# Minibinder variants against methionine--tRNA ligase

The target is methionine--tRNA ligase from the Terrabacteria group, possibly a single domain of it.

Target sequence: MKPLEGETEGKAASPKAEATPVKDLDLSKIQIEPLFQEEVDFDTFSKSDFRVVKVKNCEEVPKSKKLLKFTLDDGSGQDRTILSGIKNFYTAEELVGKKLLAITNLPARKMMGEESCGMLLSAICDYDGEEMLNLIILDPSIPAGSKIY

Starting binder: DRRLARRMARTIRILRRIARRVKGLSEEERREIRSLIFRMRRILRFRFGAYDDEDEEEDEGVDISNPQEWIAVAKALIAASQ

Predicted complex (target, then binder):
Amino acid sequence: MKPLEGETEGKAASPKAEATPVKDLDLSKIQIEPLFQEEVDFDTFSKSDFRVVKVKNCEEVPKSKKLLKFTLDDGSGQDRTILSGIKNFYTAEELVGKKLLAITNLPARKMMGEESCGMLLSAICDYDGEEMLNLIILDPSIPAGSKIY
Amino acid sequence: DRRLARRMARTIRILRRIARRVKGLSEEERREIRSLIFRMRRILRFRFGAYDDEDEEEDEGVDISNPQEWIAVAKALIAASQ
Repeated sequence: MKPLEGETEGKAASPKAEATPVKDLDLSKIQIEPLFQEEVDFDTFSKSDFRVVKVKNCEEVPKSKKLLKFTLDDGSGQDRTILSGIKNFYTAEELVGKKLLAITNLPARKMMGEESCGMLLSAICDYDGEEMLNLIILDPSIPAGSKIY
Repeated sequence: DRRLARRMARTIRILRRIARRVKGLSEEERREIRSLIFRMRRILRFRFGAYDDEDEEEDEGVDISNPQEWIAVAKALIAASQ
């Protein structure tokens, strides 16, 4: 028995910012989830509070293989904490100072003893059977707290 | 929850092996497997956050000759997460 291709060990938290530039991808190996067919009404959509947030700090979570802990400027004057399971895709250091897209009004959740308030949004597809994840990184000039529609 | 998330992660890996290695999968089966993988990845991200993956290397020796068995396992795990 030999676990080859499909073992998750090769996806351990390597510094992978732009690790697979478009020019290196085999585009025929990309699979995208089909668009949802059901419509959502505008009132339901508009209840989600999407904001630009700035990463003030980002750190690994002890005893977690996947969590990064973000301390975010959401424009309110109070720090916002979000935990996100993206360590396999990003190092903590490369994200500090970035402007990201968050939903800020999800119910708070406890993760590894920390309270997580919201979720950082990402673009997701499948590349050769593996999840490919990219945070939505926004122009640095956009003020933290800007409302996104 | 931690155990459920680990079983989902394992089932995703097994379904990927089935899609790569099992000959004779129908197009319908391939679409179903792909759909189940997307759904389980969504559940892992949204409902379980980032759970530990302590038993990641326990895929060796898994029998993949019956794809329908693993499709059924995936469906059961999705239902249990609802």

Every structure and every statement about binding here comes from computation, not from experiment.

## Arg34Trp and Phe46Tyr

Both mutations lie in binder helix 2, where Arg34 hydrogen-bonds to and rests against target Gln31, while Phe46 touches target Met119 and makes a backbone hydrogen bond to target Arg109. The variant is expected to be a much stronger binder and becomes the current lead.

In a shifted pose, Trp34 keeps the Gln31 contacts and adds target Asp126, and Tyr46 lies against target Leu106 and Arg109. Binder Arg31 now reaches target Pro34 and Leu35. The aromatic rings may cover the surface better, though neither mutation can be credited alone.

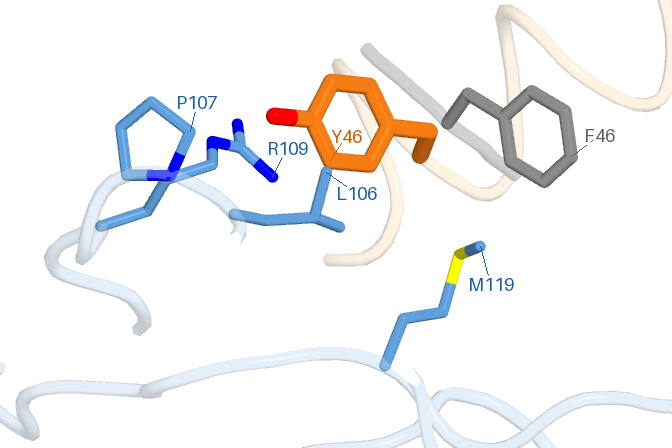
Phe46Tyr with the old side chain in gray, the new one in orange, and target Leu106, Pro107, Arg109 and Met119 in blue. Here and below, any dashes link polar atoms that lie close in one sampled model; only those that persist from model to model count as bonds in the text.

## Arg39Val and Arg42Leu

In helix 2, binder Arg39 only grazes target Glu33, whereas Arg42 forms a salt bridge with it. Replacing both is predicted to impair binding, so the current lead stays.

Val39 remains marginal, and Leu42 touches target Met119. The lost charge pair is a likely cost, since leucine has nothing to offer a carboxylate.

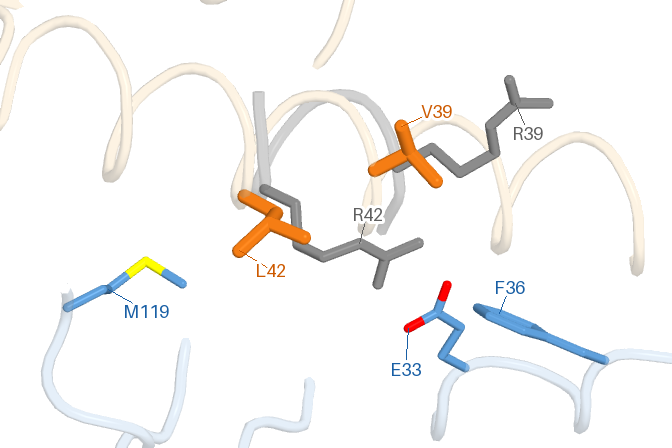
Arg42Leu and Arg39Val beside target Glu33, Phe36 and Met119.

## Phe38Lys

Binder Phe38, in helix 2, nestles among target Gln31, Ile32, Glu33, Ile124 and Cys125. With lysine there, the variant is expected to be a much weaker binder and is dropped.

The model cannot place this binder reliably, so the new contacts are unknown. A flexible, charged side chain probably makes a poor substitute for a ring in this partly nonpolar site.

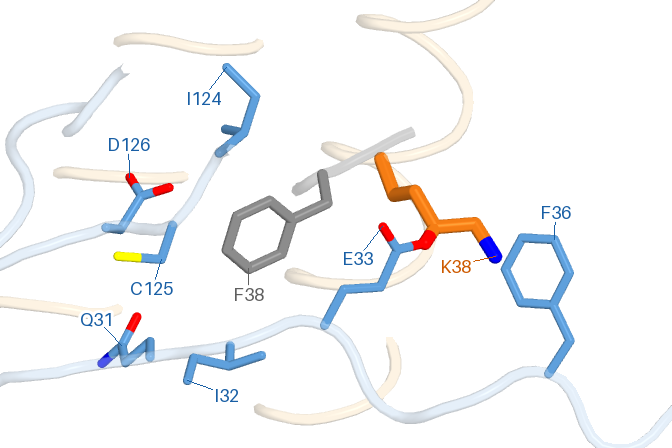
Phe38Lys with target residues including Ile32, Glu33, Ile124 and Cys125.

## Arg42His and Tyr51Asp

Binder Arg42 pairs with target Glu33, and Tyr51, in the loop after helix 2, brushes target Lys66. These mutations are predicted to impair binding and are not kept.

His42 touches target Met119, while Asp51 gains a salt bridge to Lys66 and a hydrogen bond to target Asn88. Those gains may not repay the loss of the Glu33 bridge and of another between binder Arg16 and target Asp126.

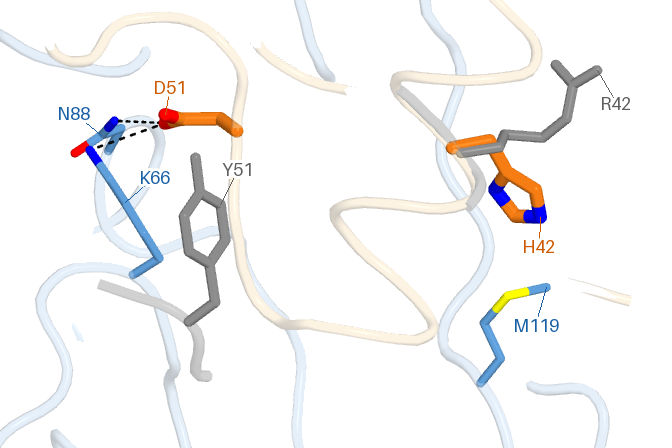
Tyr51Asp and Arg42His near target Lys66, Asn88 and Met119, with the old binder laid onto the new pose.

## Arg41Ile

Arg41, in binder helix 2, forms a salt bridge with target Asp126 and leans on target Glu131. Isoleucine is predicted to improve binding, and this variant becomes the current lead.

Ile41 itself only skims target Ile124 and Glu131. Elsewhere, binder Phe38 reaches Asp126 and binder Arg20 engages target Asp128 and Gly129, although some backbone hydrogen bonds disappear. The benefit may be indirect, with the shorter side chain letting its neighbors settle against the target.

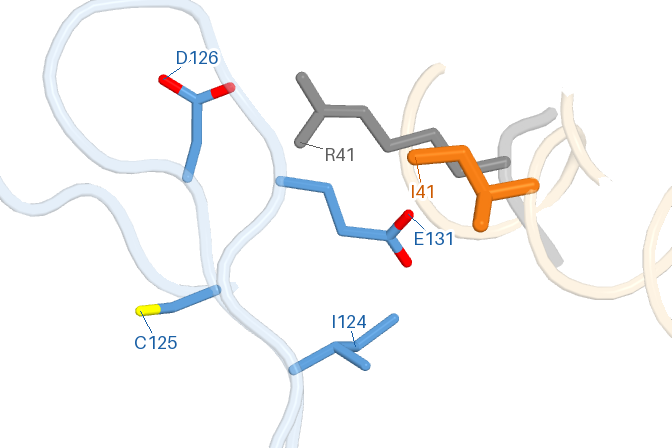
Arg41Ile alongside target Ile124, Cys125, Asp126 and Glu131.

## Phe38Ile and Ala50Val

Binder Phe38 now contacts target Glu33, Ile124, Cys125 and Asp126, and Ala50 in the binder loop touches target Lys66. The result is expected to be a far weaker binder, leaving the current lead in place.

Ile38 meets target Ile32, Glu33 and Ile124 but misses Cys125 and Asp126, while Val50 adds target Leu67. Binder Arg20 loses its hold on the target. A short, branched side chain probably cannot span the site as the ring does, though Val50 may share the blame.

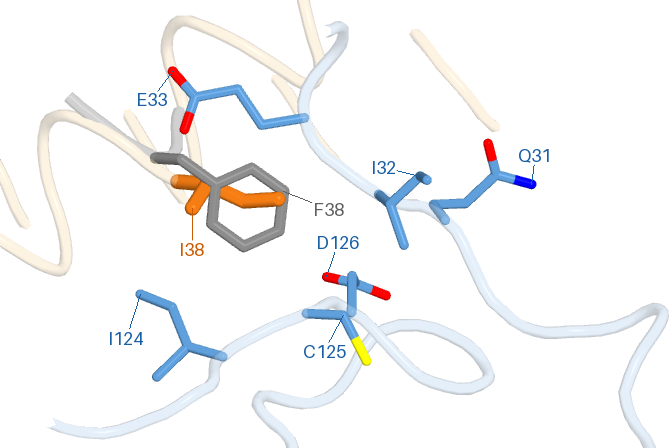
Phe38Ile among target Ile32, Glu33, Ile124, Cys125 and Asp126.

## Arg31Lys and Phe38Met

Arg31, in binder helix 2, rests on target Pro34 and hydrogen-bonds to the backbone of target Leu35, while Phe38 spans target Glu33 and Ile124 through Asp126. The pair is predicted to impair binding and is set aside.

Lys31 retains Pro34 without the hydrogen bond, and Met38 keeps the ring's contacts except Asp126. Binder Arg20 also releases target Asp128. Preserving charge and nonpolar character seems insufficient, perhaps because the flat shapes of the original groups matter.

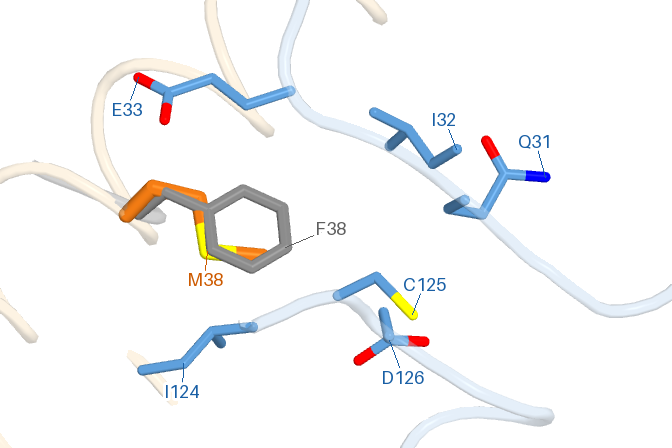
Phe38Met with target Glu33, Ile124, Cys125 and Asp126 among its neighbors.

## Arg20Lys and Arg45Val

Arg20, in binder helix 1, holds target Asp128 by a salt bridge and a hydrogen bond to its backbone, and touches target Gly129. Arg45, in helix 2, pairs with target Glu131. This variant is expected to be a weaker binder than the current lead, which stands.

Lys20 keeps only the salt bridge, and Val45 has no lasting contact. Binder Tyr46 also loses a hydrogen bond to the backbone of target Pro107. Either mutation could be responsible, since each removes polar interactions.

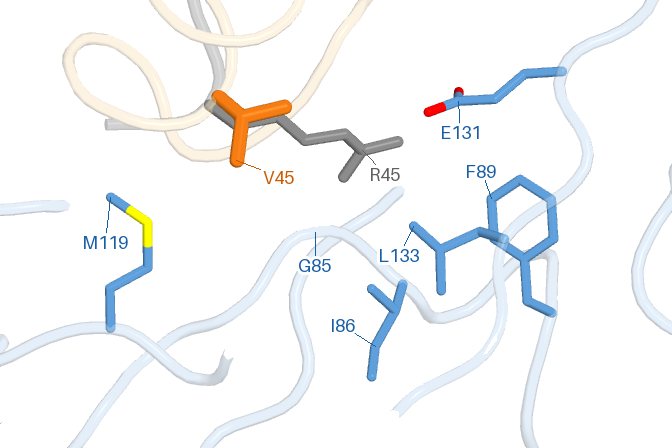
Arg45Val near target Gly85, Ile86, Glu131 and Leu133.

## Arg20Lys and Glu54Asp

The same mutation of binder Arg20, which contacts target Asp128 and Gly129, now accompanies one at Glu54, a binder loop residue with no steady partner. Predicted binding is about the same, and the current lead is retained.

Lys20 again keeps just the salt bridge, and Asp54 stays free. Lysine thus appears adequate at position 20, which points to Arg45Val as the likely cost in the previous variant.

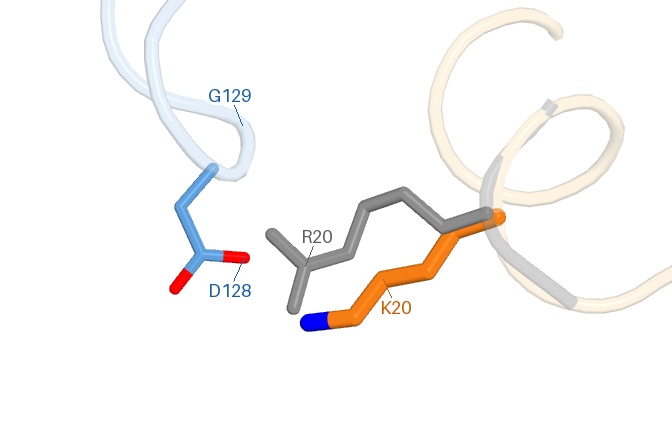
Arg20Lys next to target Asp128 and Gly129.

## Arg42Met and Tyr46Gln

Binder Arg42 bridges to target Glu33. Binder Tyr46 lies against target Leu106, Arg109 and Met119 and hydrogen-bonds to the Pro107 backbone. Changing both is predicted to impair binding, and neither change is kept.

Met42 and Gln46 each touch only Met119, and binder Arg20 disengages. Losing the charge pair, the ring's broad packing, or both could explain the result.

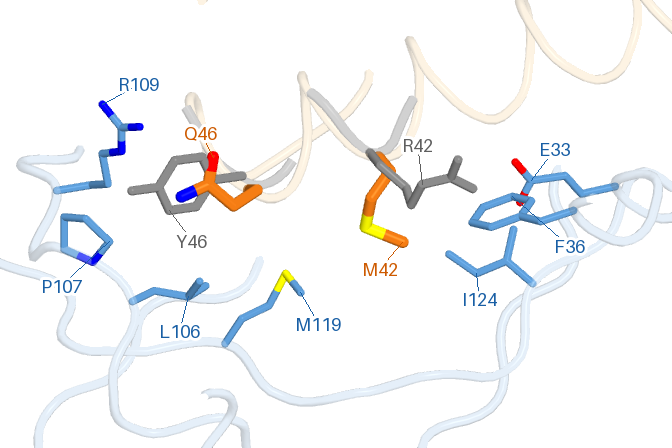
Tyr46Gln and Arg42Met with target Glu33, Leu106, Pro107, Arg109 and Met119.

## Trp34Arg and Arg47Lys

Binder Trp34 hydrogen-bonds to target Gln31 and lies against it and target Asp126. Arg47, in helix 2, sits near the like charge of target Arg109. The variant is expected to be a weaker binder and is not carried forward.

Arg34 runs along target Gln31 through Pro34 but leaves Asp126, and binder Arg20 loses its contacts. Lys47 gains packing and a backbone hydrogen bond with Arg109, yet remains positive. Tryptophan may help by linking separate target segments, though this pair does not isolate it.

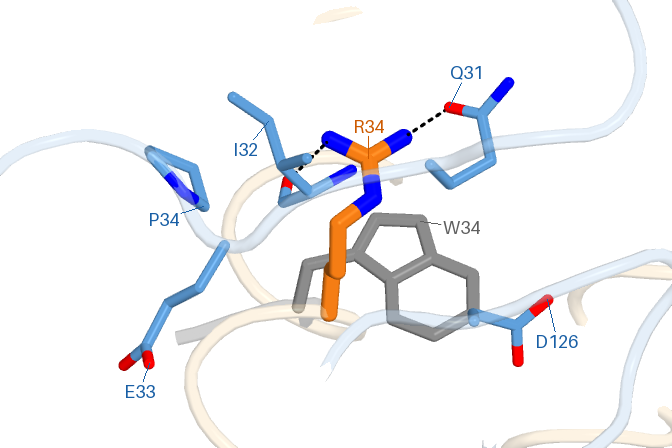
Trp34Arg beside target Gln31, Ile32, Glu33, Pro34 and Asp126.

## Arg47Leu and Phe48Pro

At the end of binder helix 2, Arg47 lies close to target Arg109 and Phe48 grazes target Met111. Together the mutations are predicted to impair binding, so the current lead holds.

Leu47 has no steady contact, and Pro48 meets Arg109. The pose shifts, costing binder Arg31, Trp34 and Phe38 some of their contacts. Proline lacks a backbone NH and may distort the helix end, but its effect is not separated from leucine's.

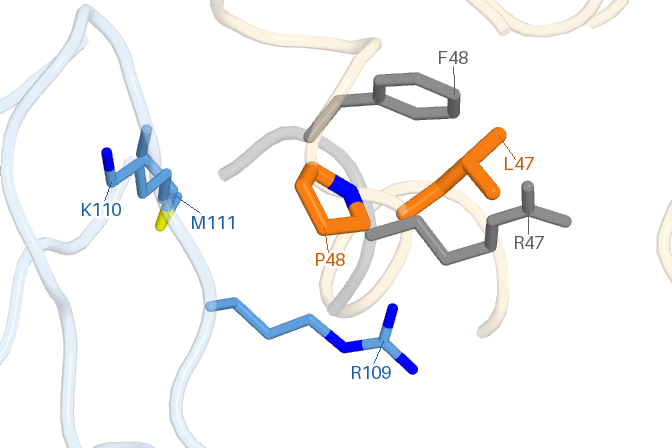
Phe48Pro and Arg47Leu near target Arg109, Lys110 and Met111.

## Arg31Ala and Phe38Trp

Binder Arg31 engages target Pro34 and Leu35, while Phe38 sits between target Glu33 and the strand from Ile124 to Asp126. This combination is expected to give a weaker binder and is dropped.

Ala31 loses contact, and Trp38 meets target Gln31 through Glu33 and Cys125 but leaves Ile124 and Asp126. Binder Trp34 loses its Gln31 hydrogen bond. The larger ring may fit poorly, and shortening Arg31 may add to the cost.

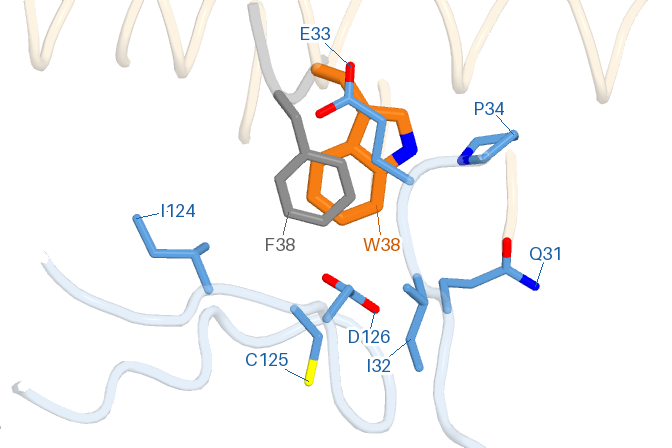
Phe38Trp amid target Gln31 through Pro34 and Ile124 through Asp126.

## Glu29Thr and Ala50Asp

Glu29, in binder helix 2, has no steady target contact, and binder Ala50 touches target Lys66. Binding is predicted to be essentially unchanged, and the current lead stays.

Thr29 remains free. Asp50 hydrogen-bonds to target Ser64 and touches target Leu67 and Met112, but binder Tyr46 and Gly49 lose hydrogen bonds to the target backbone. The gains and losses plausibly cancel.

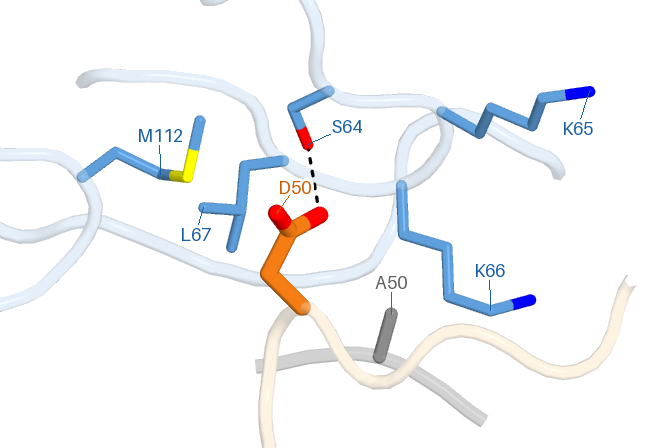
Ala50Asp near target Ser64, Lys66, Leu67 and Met112, with the old binder laid onto the new pose.

## Arg20Lys and Arg47Leu

Binder Arg20 contacts target Asp128 and Gly129, and binder Arg47 lies near target Arg109. The variant is expected to be a stronger binder and becomes the current lead.

Lys20 keeps the Asp128 salt bridge, while Leu47 makes a backbone hydrogen bond to Arg109. Because Arg20Lys looked neutral alongside Glu54Asp, relief of charge repulsion at position 47 is the likelier cause. That also suggests proline was the liability when Arg47Leu came with Phe48Pro.

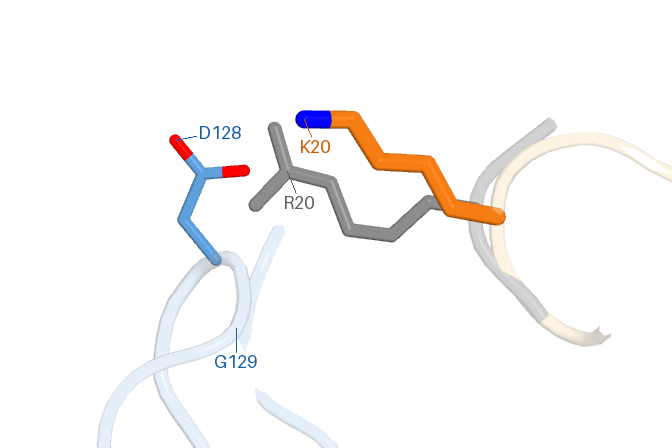
Arg20Lys shown with target Asp128 and Gly129.

## Glu54Gln

In the current lead, loop residue Glu54 only brushes target Lys65. Glutamine leaves predicted binding about where it was and is not adopted.

Gln54 has no steady contact, suggesting that the charge here contributes little.

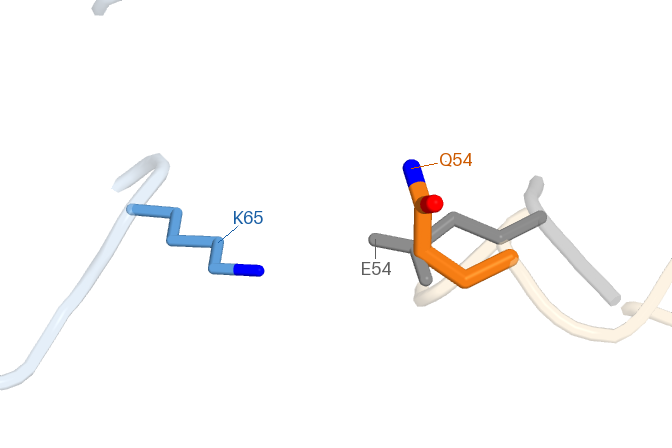
Glu54Gln near target Lys65.

## Arg2Glu and Ala79Glu

Neither Arg2 in binder helix 1 nor Ala79 in helix 3 has a lasting target contact. No appreciable change in binding is predicted, and the current lead remains.

Both glutamates also stay clear of the target, probably too far away for their charges to matter.

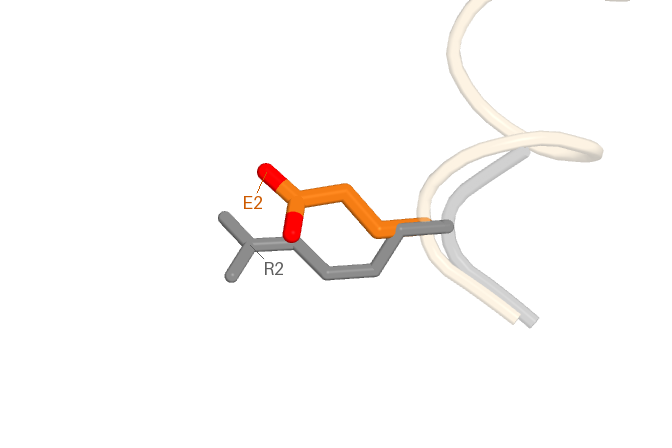
Arg2Glu, with no target residue close enough to draw.

## The resulting design and what the predictions favor

The best design carries Arg20Lys, Arg34Trp, Arg41Ile, Phe46Tyr and Arg47Leu. It is expected to be a much stronger binder than the start, and its interface is modelled with confidence.

Final binder: DRRLARRMARTIRILRRIAKRVKGLSEEERREIWSLIFRMIRILRYLFGAYDDEDEEEDEGVDISNPQEWIAVAKALIAASQ

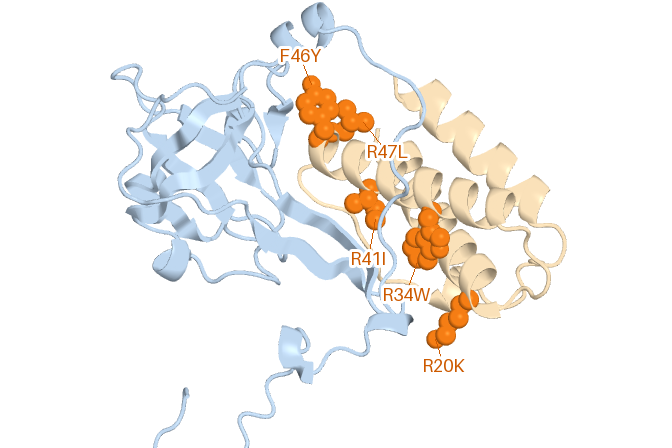
The final complex, with the target in pale blue, the binder in pale orange, and side chains that differ from the start as orange spheres.

The predictions favor an interface carried by aromatic side chains on binder helix 2. Phe38 sits against target Glu33, Ile124 and Cys125, and every variant replacing it fares worse, although only lysine is tested alone. Trp34 links target Gln31 and Asp126, while Tyr46 covers target Leu106, Arg109 and Met119 and hydrogen-bonds to the Pro107 backbone. Their benefit is seen as a pair.

Around these rings, the models favor positive side chains facing the target's acids: binder Arg42 with target Glu33, Arg45 with Glu131, Arg16 with Asp126, and lysine or arginine at position 20 with Asp128. Binder Arg31 adds a hydrogen bond to the target's Leu35 backbone. Nonpolar residues are preferred at binder position 41, even at the price of a salt bridge, and apparently at 47, beside target Arg109.

The predictions argue against lysine at binder position 38 and, less directly, against removing the arginines at 31, 42 and 45, keeping a positive charge at 47, or placing proline at 48. The changes tried at the peripheral positions 2, 29, 54 and 79 appear to make little difference to predicted binding.